The antibody Fv studied here covers a mostly helical surface of a HEPN domain-containing protein, where nonpolar side chains lie among charged and polar ones and a few loop residues complete the site.

Target sequence: MSKAELDNLVKIGQLKIEPFAQSEFDAYIRSGKERLQDAASRGMSPSGKFLLGYAAAYAFALAALRRLGYRPANRYVVFQCLPHTLGVGVDVWRVLADAHDVRNGLEYEGSDEVTEDLTEQVIRCAKALGKML

Starting Fv: VH: EVQLQESGPSLVKPSQTLSLTCSVTGDPRAAPFLSWIRKFPGNKLEYMGYILVGEYTKYHPSLKSRISITRDTSKNQHYLQLSSVTTEDTATYYCANGDMDYWGEGTLVTVSA VL: DIVLTQSPATLSVTPGDSVSLSCRASQSVGNVLHWYQQKSHESPRLLIKYTSTLASGIPSRFSGSGSGTDFTLSINSVETEDFGMYFCQQIYTSPYTFGGGTKLEIK

Folding the sequences together gives this model.
């Protein structure tokens, strides 16, 4: 894993060093799995499914970062770290970072960029991260 | 390993639609994320947009009204369409995979009356 | 849009020299900064990804460093096949942008 890349983010204030805690890690893993299970629920609205998939991916990405002893200063940086925490490519981390932008737009009620295609990709990415943890 | 090759007309008239094909050979799993990039005269590169295996696309904001990236998975081909071209769209067009460690050879498209 | 400014625009060196190429971003791009080489009549070639990770098949004389807004590509003991254009790219935020390039040429 790329400790040097993560330490460079600490130098510029995007990450903080914080000791690993097993109970916190386990809680994030459980949260991610529960979010994915809820996203598969019958009757879930399209925006609800997207938000749950995003929340699951975020929980897993955060767990991976926390396991290495880092805490992010903001949500976006968690996805930027995925190449260094889990070794995933742009087909996962860039997609989740783009989903973060869409999630912000959805929560402010000024965006309609949520699509079924993006939601399927977010769910795919979340499941992939969960399997690697 | 994957290989990428652009094809299409080398000359397009202003106001027409530029249409290019990127053919993918080798391991098809190596390009689940495919990008289009162009290089203008004067060595300026511009990232145009990408398409994922699930048909999700993301485009450069300045091109969003004119660009379409699509794919045909049965043919392992990806397509770029850029409508309402002007002479400023003259460039060498490349396709590349998501990690951008595999690029096509590039195809020069000249927009001229 | 994040502007990437590369300097110098042209760098003339003798084979065997060690060189550094600069890429400065108008705002932070974290460490999501890649470097490419493009020789005449060839497609771009990925050299460095994520600031400092050497791409597969790239000689160890190439290295990258920096973070945030200031990034450097270093070539230790330039070889004759290294002459050409070098570009930096950020994919931190859309639109993803490239630097204007540095031409490395024989002195």
């Amino acid at each position: 894993m790329s400790k040097a890349e993560l330490d460079n983010l600490v130098k510029i204030g995007q990450l903080k060093i914080e000791p690993f805690a097993q109970s916190e890690f386990d809680a994030y893993i459980r949260s991610g799995k529960e979010r994915l299970q809820d996203a598969a629920s019958r009757g879930m609205s399209p925006s609800g499914k997207f938000l749950l998939g995003y929340a699951a991916a975020y929980a897993f990405a955060l767990a991976a970062l926390r396991r290495l002893g880092y805490r992010p200063a903001n949500r976006y940086v968690v996805f930027q770290c995925l190449p260094h925490t889990l070794g995933v490519g742009v087909d996962v981390w860039r997609v989740l970072a783009d989903a973060h932008d869409v999630r912000n737009g959805l929560e402010y009620e000024g965006s309609d960029e949520v699509t079924e295609d993006l939601t399927e990709q977010v769910i795919r990415c979340a499941k992939a991260l969960g399997k690697m943890l | 390993e994957v290989q990428l090759q652009e094809s299409g007309p080398s000359l397009v008239k202003p106001s027409q639609t530029l249409s290019l094909t990127c053919s993918v050979t080798g391991d098809p799993r190596a390009a689940p994320f495919l990008s289009w990039i162009r290089k203008f005269p004067g060595n300026k590169l511009e990232y145009m947009g990408y398409i994922l295996v699930g048909e999700y696309t993301k485009y450069h904001p300045s091109l969003k009204s004119r660009i379409s990236i699509t794919r045909d998975t049965s043919k392992n081909q990806h397509y770029l369409q850029l409508s309402s071209v002007t002479t400023e769209d003259t460039a060498t067009y490349y396709c590349a995979n998501g990690d951008m460690d595999y690029w096509g050879e590039g195809t020069l498209v000249t927009v001229s009356a | 849009d994040i502007v990437l400014t590369q300097s110098p625009a042209t760098l003339s060196v003798t084979p065997g020299d060690s060189v550094s190429l600069s890429c400065r971003a108008s705002q932070s791009v974290g460490n999501v900064l890649h470097w490419y080489q493009q020789k005449s009549h060839e497609s771009p070639r990925l050299l460095i990804k994520y600031t400092s990770t050497l791409a597969s098949g790239i000689p160890s004389r190439f290295s990258g460093s920096g973070s945030g807004t200031d990034f450097t590509l270093s070539i230790n003991s330039v070889e004759t096949e290294d002459f050409g254009m070098y570009f930096c790219q950020q994919i931190y935020t859309s639109p993803y942008t490239f630097g204007g390039g540095t031409k490395l040429e024989i002195k």

Every structure and every change in binding described here comes from computer prediction, not from laboratory measurement. HC and LC mark residues of the binder's heavy and light chains, and residues without either label belong to the target. Numbering runs sequentially along each chain. Each mutant is made from, and compared with, the reference, meaning the best design so far.

Problem: LC Thr53, in CDR-L2, hydrogen-bonds to the target's Glu5. Is histidine in place of LC Thr53 good or bad for binding?

Solution: Neither, by prediction. Histidine only grazes Glu5, and LC Ser52 also loses its hydrogen bond to that residue, while HC Leu52 gains contact with Asp91. The bonds to Glu5 seem to matter little. The starting design remains the reference.

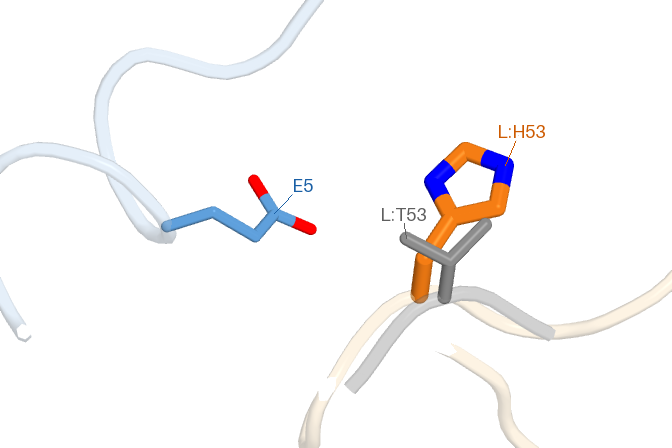
Histidine in place of LC Thr53 beside Glu5, with the old side chain in gray, the new one in orange and target residues in blue. Here and below, any dashes link polar atoms that lie close in one sampled model; the text follows the consensus of the predictions, so the two can differ.

Problem: LC Ile91, in CDR-L3, rests against Trp93 and hydrogen-bonds through its backbone to Arg94. Would a mutant with threonine in place of LC Ile91 bind more weakly than the reference, or more strongly?

Solution: Far more weakly, the prediction says, and the mutant cannot be placed reliably on the target. Threonine is branched like isoleucine but smaller and more polar, so it probably covers the tryptophan ring less well.

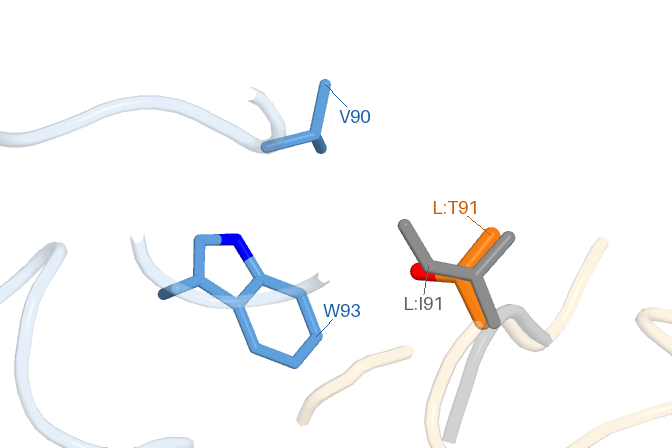
Threonine in place of LC Ile91, overlaid on the reference pose, with Val90 and Trp93.

Problem: Is glycine in place of LC Ile91, the same neighbor of Trp93, likely to harm binding?

Solution: Yes, severe harm is predicted, and no dependable bound structure emerges. Glycine still has the backbone atoms to bond with Arg94, which suggests that the cost lies in lost nonpolar bulk or a floppier loop.

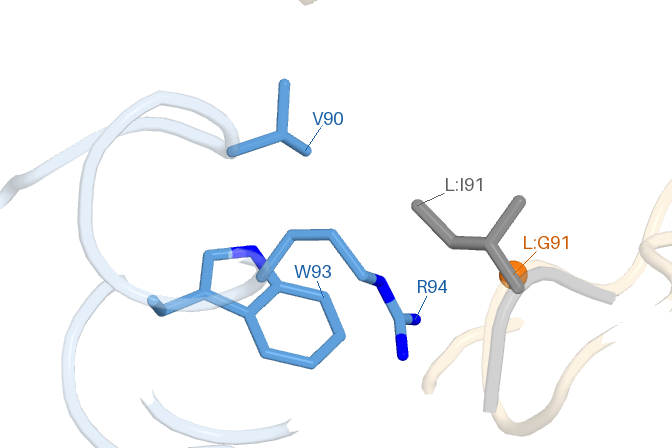
Glycine in place of LC Ile91, with Val90, Trp93 and Arg94.

Problem: HC Phe33, in CDR-H1, lies against Val90 and Asp91 in a target loop. Does tyrosine in place of HC Phe33 improve recognition of the target?

Solution: No, predicted recognition worsens. Tyrosine keeps both contacts and HC Leu52 gains one with Asp91, but LC Tyr96 loses its hydrogen bond to Asp98. The added hydroxyl may unsettle nearby side chains, though the ring's own contacts do not explain the decline.

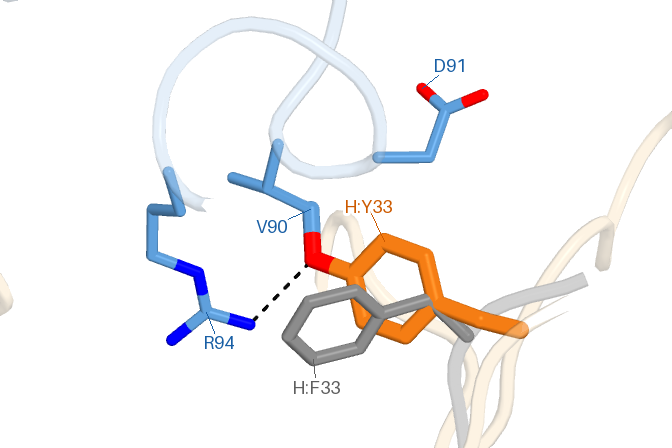
Tyrosine in place of HC Phe33, with Val90, Asp91 and Arg94.

Problem: LC Gly30, in CDR-L1, just brushes Leu9, Ile12 and Gln14. Can you tell whether histidine in place of LC Gly30 damages the interface?

Solution: Binding is expected to suffer greatly. The antibody's position becomes uncertain, leaving no new contacts to inspect. A rigid imidazole ring may be too bulky for this spot.

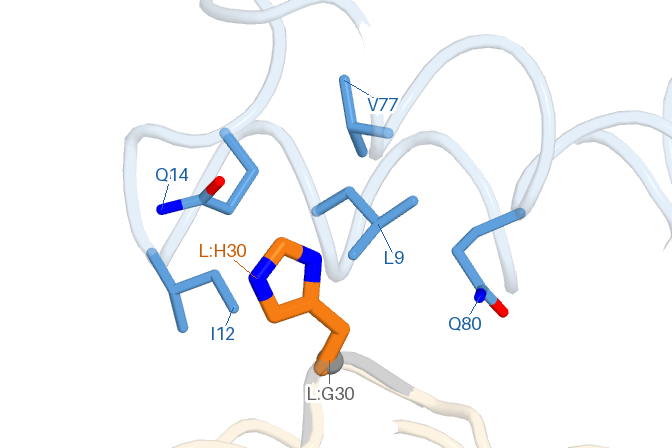
Histidine in place of LC Gly30, with Leu9, Ile12, Gln14, Val77 and Gln80.

Problem: LC Tyr50, in CDR-L2, nestles against Pro83, His84 and Trp93 and hydrogen-bonds to the last, while HC Phe33 covers Val90 and Asp91. Is isoleucine in place of LC Tyr50, together with tyrosine in place of HC Phe33, good or bad for binding?

Solution: Very bad, as modelled, with no trustworthy complex. The HC replacement does less harm alone, so isoleucine probably adds to the damage. It offers Trp93 neither a flat ring nor a hydrogen bond.

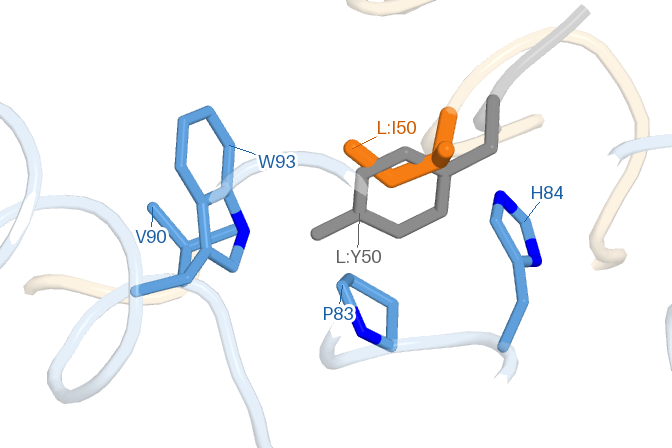
Isoleucine in place of LC Tyr50, with Pro83, His84, Val90 and Trp93.

Problem: Would aspartate in place of LC Ile91, which contacts Trp93 and Arg94, make binding weaker or stronger?

Solution: Much weaker, by prediction, and the binding arrangement is unresolved. Although Arg94 is a possible charge partner, burying a carboxylate beside Trp93 is probably costly. Threonine, glycine and aspartate together point to a need for a sizeable hydrophobic side chain here.

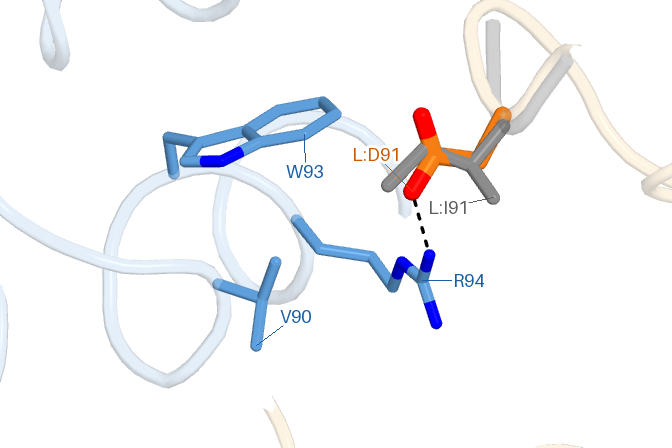
Aspartate in place of LC Ile91, with Val90, Trp93 and Arg94.

Problem: LC Tyr92, in CDR-L3, touches Tyr76 and Gln80, and its backbone hydrogen-bonds to Tyr76 and Arg94. LC Tyr50 meets Pro83, His84 and Trp93. Are phenylalanine in place of LC Tyr92 and methionine in place of LC Tyr50 likely to be harmful together?

Solution: Yes, computed binding falls sharply, and no reliable pose results. Flexible methionine may be a poor substitute for a hydrogen-bonding ring, but the effects of the two replacements cannot be separated.

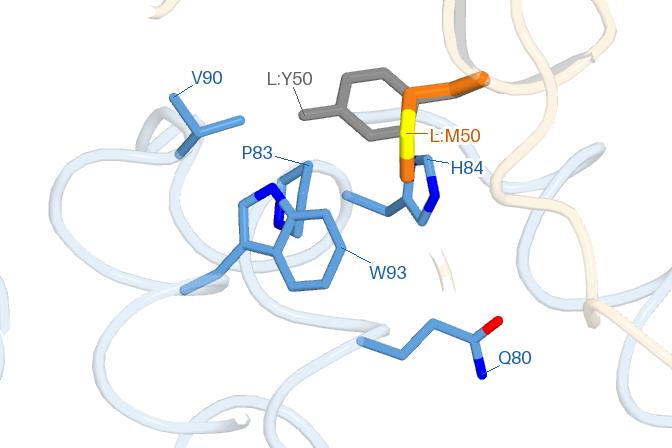
Methionine in place of LC Tyr50, overlaid on the reference pose, with Gln80, Pro83, His84, Val90 and Trp93.

Problem: In CDR-H2, HC Tyr50 hydrogen-bonds to Asp98, and HC Gly54 lightly touches Asp117 and Gln121. Does serine in place of both HC Tyr50 and HC Gly54 improve recognition?

Solution: No, modelled recognition declines. HC Ser54 touches and hydrogen-bonds to Gln121, but HC Ser50 makes no lasting target contact. LC Tyr96 also loses its bond to Asp98, HC Phe33 its contact with Asp91, and HC Leu52 its contact with Gln121. These losses apparently outweigh the gains, which include LC Ser67 reaching Asn8, though neither serine is tested alone.

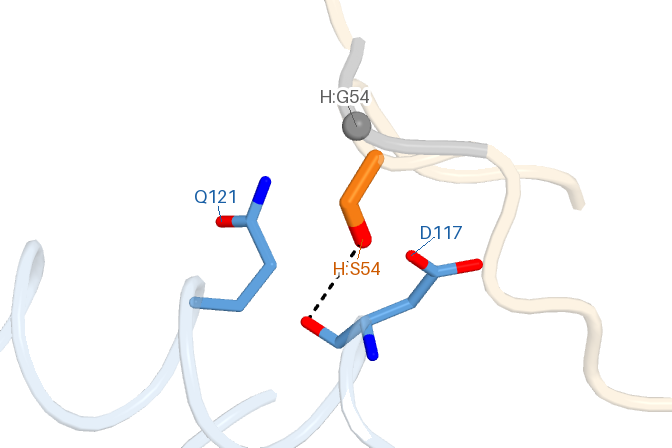
Serine in place of HC Gly54, with Asp117 and Gln121.

Problem: HC Glu55, in CDR-H2, scarcely reaches Asp117, whereas LC Tyr50 sits against Pro83, His84 and Trp93. Can you tell whether aspartate in place of HC Glu55, with methionine in place of LC Tyr50, damages the interface?

Solution: Yes, predicted binding suffers badly, and the complex is too uncertain to interpret. Every mutant lacking LC Tyr50 fares very poorly, which implicates the loss of that ring, although each carries another replacement too.

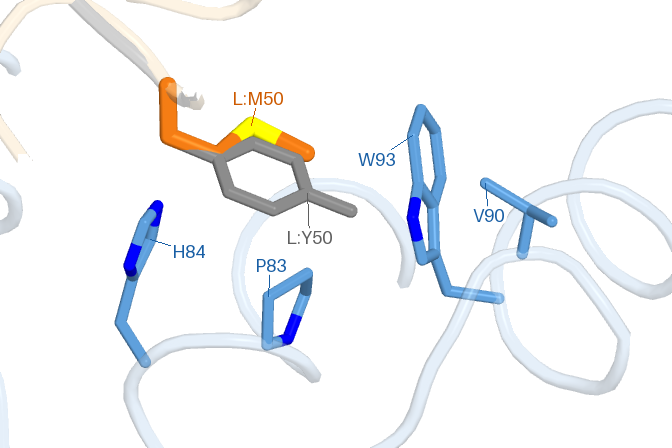
Methionine in place of LC Tyr50, superimposed on the reference pose, with Pro83, His84, Val90 and Trp93.

Problem: HC Pro32, in CDR-H1, leans on Asp91. Is lysine in place of HC Pro32 good or bad for binding?

Solution: Good, according to the prediction, and this mutant becomes the reference. Lysine has no consistent target contact, so a salt bridge to Asp91 is not the evident cause. The backbone of HC Val53, however, gains a hydrogen bond to Gln121. Removing proline's constraint may let the HC loops settle more favorably.

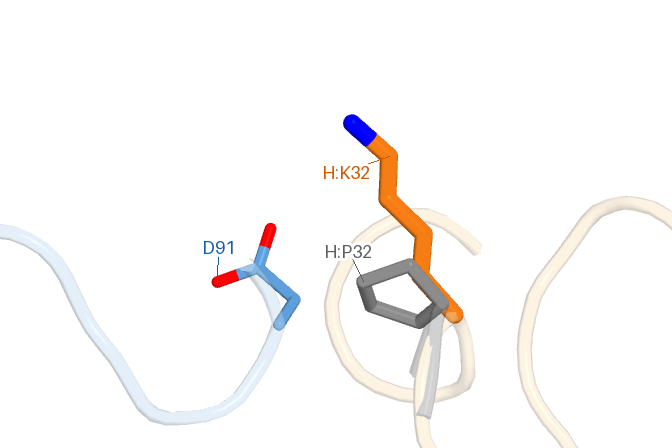
Lysine in place of HC Pro32, with Asp91.

Problem: In the reference, now carrying HC Lys32, HC Phe33 still touches Val90 and Asp91, and HC Tyr56 in CDR-H2 rests on Leu118. Would glutamate in place of HC Phe33, plus arginine in place of HC Tyr56, weaken or strengthen binding?

Solution: Binding is predicted to be far weaker, with no clear placement on the target. Both replacements put a charge where a ring meets a nonpolar side chain, so either could be responsible.

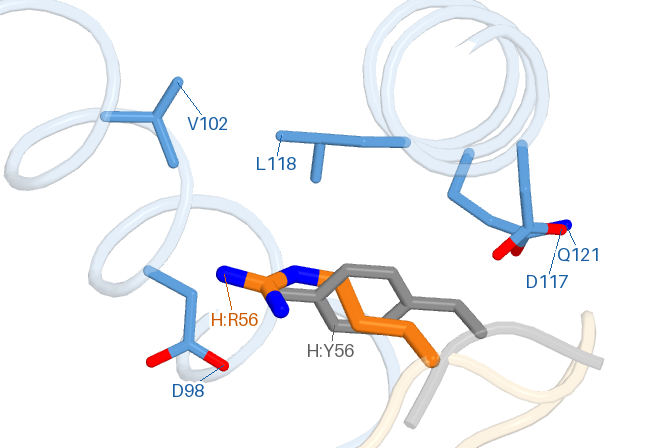
Arginine in place of HC Tyr56, with Asp98, Val102, Asp117, Leu118 and Gln121.

Problem: HC Leu52, in CDR-H2, contacts Asp91, Val95 and Gln121, next to the loop that HC Phe33 covers. Is arginine in place of HC Leu52, with glutamate in place of HC Phe33, likely to be harmful?

Solution: Yes, it is expected to be very harmful, and no convincing complex is obtained. The patch around Val90 and Val95 plausibly prefers nonpolar partners, but arginine's share of the harm is unknown.

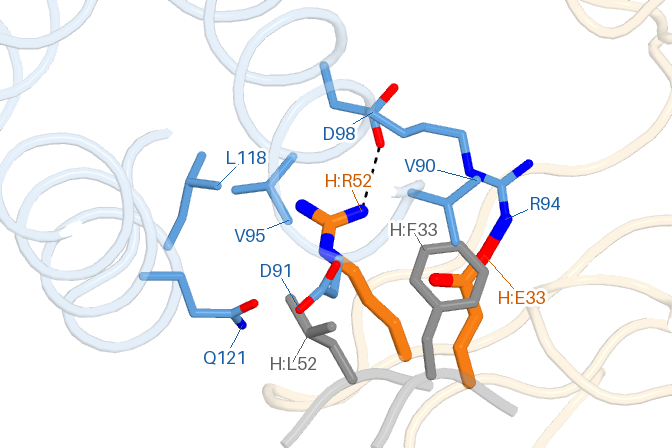
Arginine in place of HC Leu52 and glutamate in place of HC Phe33, with Val90, Asp91, Arg94, Val95, Asp98, Leu118 and Gln121.

Problem: LC Val32, in CDR-L1, fits against Gln80 and Trp93, and HC Phe33 against Val90 and Asp91. Does leucine in place of LC Val32, with glutamate in place of HC Phe33, improve recognition?

Solution: No, computed recognition is far poorer, and the pose is again unreliable. Leucine might crowd its site, but the glutamate shared with the previous two mutants is the common suspect.

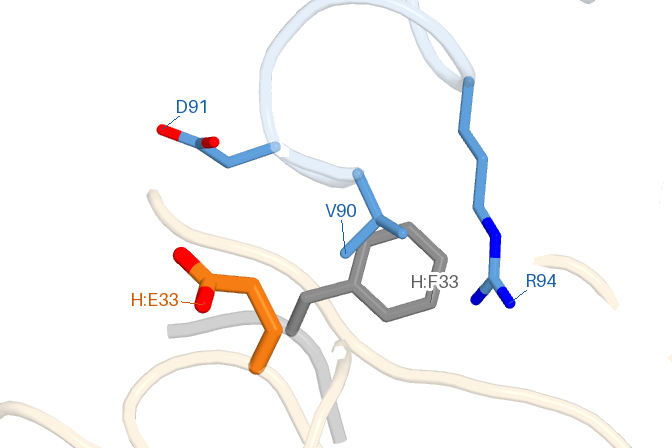
Glutamate in place of HC Phe33, with Val90, Asp91 and Arg94.

Problem: Can you tell whether phenylalanine in place of LC Val32, the neighbor of Gln80 and Trp93, damages the interface?

Solution: Yes, the predicted damage is large. Phenylalanine touches Gln80 but not Trp93. LC Asn31 loses its hydrogen bond to His84, and LC Tyr92 its backbone bond to Arg94, although HC Tyr50 gains contact with that arginine. The ring appears too big for the space that valine fills.

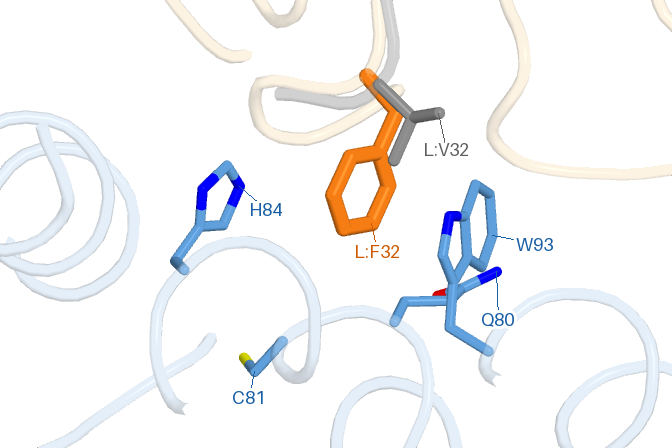
Phenylalanine in place of LC Val32, with Gln80, Cys81, His84 and Trp93.

Problem: Taken alone, is glutamate in place of HC Phe33, the partner of Val90 and Asp91, good or bad for binding?

Solution: Very bad, by prediction, leaving no credible bound structure. Glutamate probably fails to cover Val90 and is repelled by Asp91. It could account for the poor showing of all three double mutants containing it, so their other replacements cannot be judged.

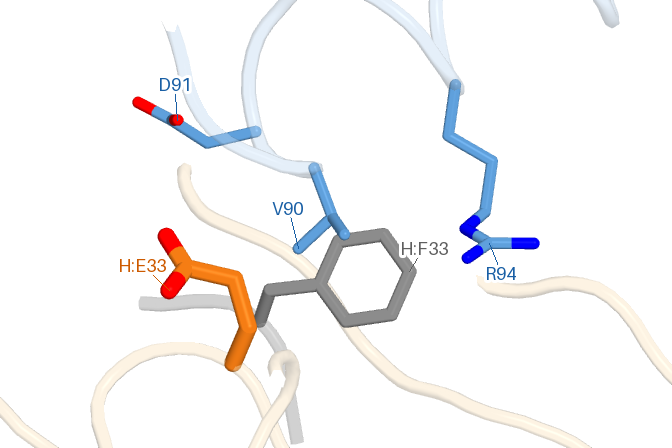
Glutamate in place of HC Phe33, shown near Val90, Asp91 and Arg94.

Problem: LC Gly30 makes only glancing contact with Leu9, Ile12, Gln14 and Gln80. LC Tyr96, in CDR-L3, lies against Arg94 and hydrogen-bonds to it and to Asp98. Would asparagine in place of LC Gly30, with phenylalanine in place of LC Tyr96, give weaker or stronger binding?

Solution: Stronger, the prediction says, and both replacements are kept. LC Asn30 fits closely against Leu9, Ile12, Gln14 and Gln80, and both it and LC Asn31 now hydrogen-bond to Gln80. LC Phe96 stays against Arg94 without tyrosine's hydrogen bonds, while HC Lys58 loses its packing with Asp98 and LC Tyr92 with Gln80. Asparagine plausibly fills a gap that the larger histidine cannot fit, but neither replacement can be credited alone.

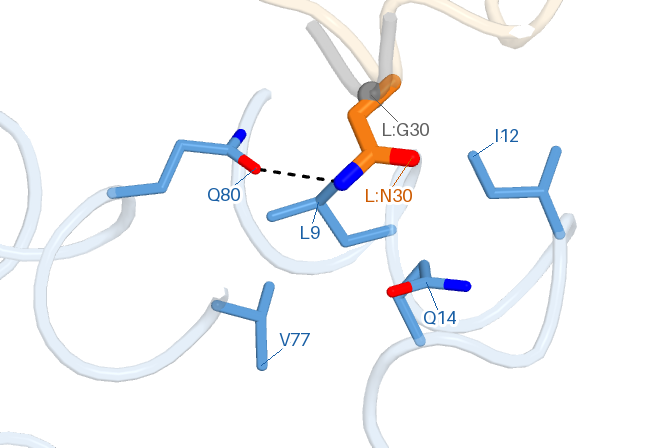
Asparagine in place of LC Gly30, with Leu9, Ile12, Gln14, Val77 and Gln80.

The best design overall carries lysine in place of HC Pro32, asparagine in place of LC Gly30 and phenylalanine in place of LC Tyr96. It is predicted to bind far better than the starting Fv, and its interface is modelled with confidence.

Final Fv: VH: EVQLQESGPSLVKPSQTLSLTCSVTGDPRAAKFLSWIRKFPGNKLEYMGYILVGEYTKYHPSLKSRISITRDTSKNQHYLQLSSVTTEDTATYYCANGDMDYWGEGTLVTVSA VL: DIVLTQSPATLSVTPGDSVSLSCRASQSVNNVLHWYQQKSHESPRLLIKYTSTLASGIPSRFSGSGSGTDFTLSINSVETEDFGMYFCQQIYTSPFTFGGGTKLEIK

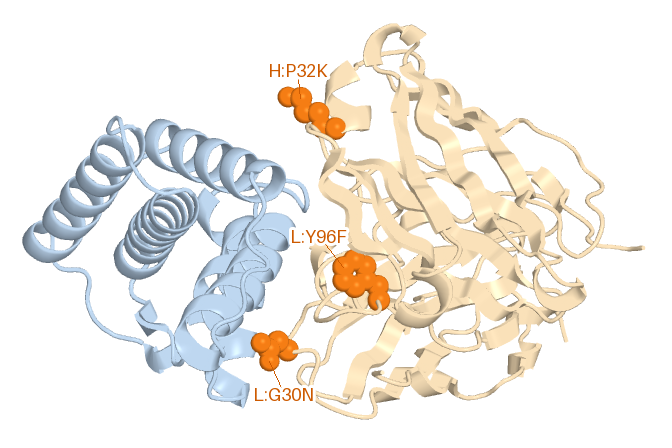
The whole final complex, with the target in pale blue, the binder in pale orange and the side chains that differ from the start as orange spheres.

The predictions favor a binder that surrounds the target's Trp93 with closely fitted side chains: hydrophobic bulk at LC Ile91, a compact residue at LC Val32 and, probably, a hydrogen-bonding ring at LC Tyr50. Over Val90 and Asp91, they prefer the plain ring of HC Phe33 to tyrosine and especially to glutamate. Asp98 keeps a hydrogen bond from HC Tyr50 and a salt bridge from HC Lys58, while LC Phe96 serves against Arg94 without a hydroxyl, at least alongside the modest, polar LC Asn30 near Gln80. Lysine is preferred to proline at HC position 32, apparently for indirect reasons. The predictions argue against small or charged residues at LC position 91, a negative charge at HC position 33, and bulky rings at LC positions 30 and 32.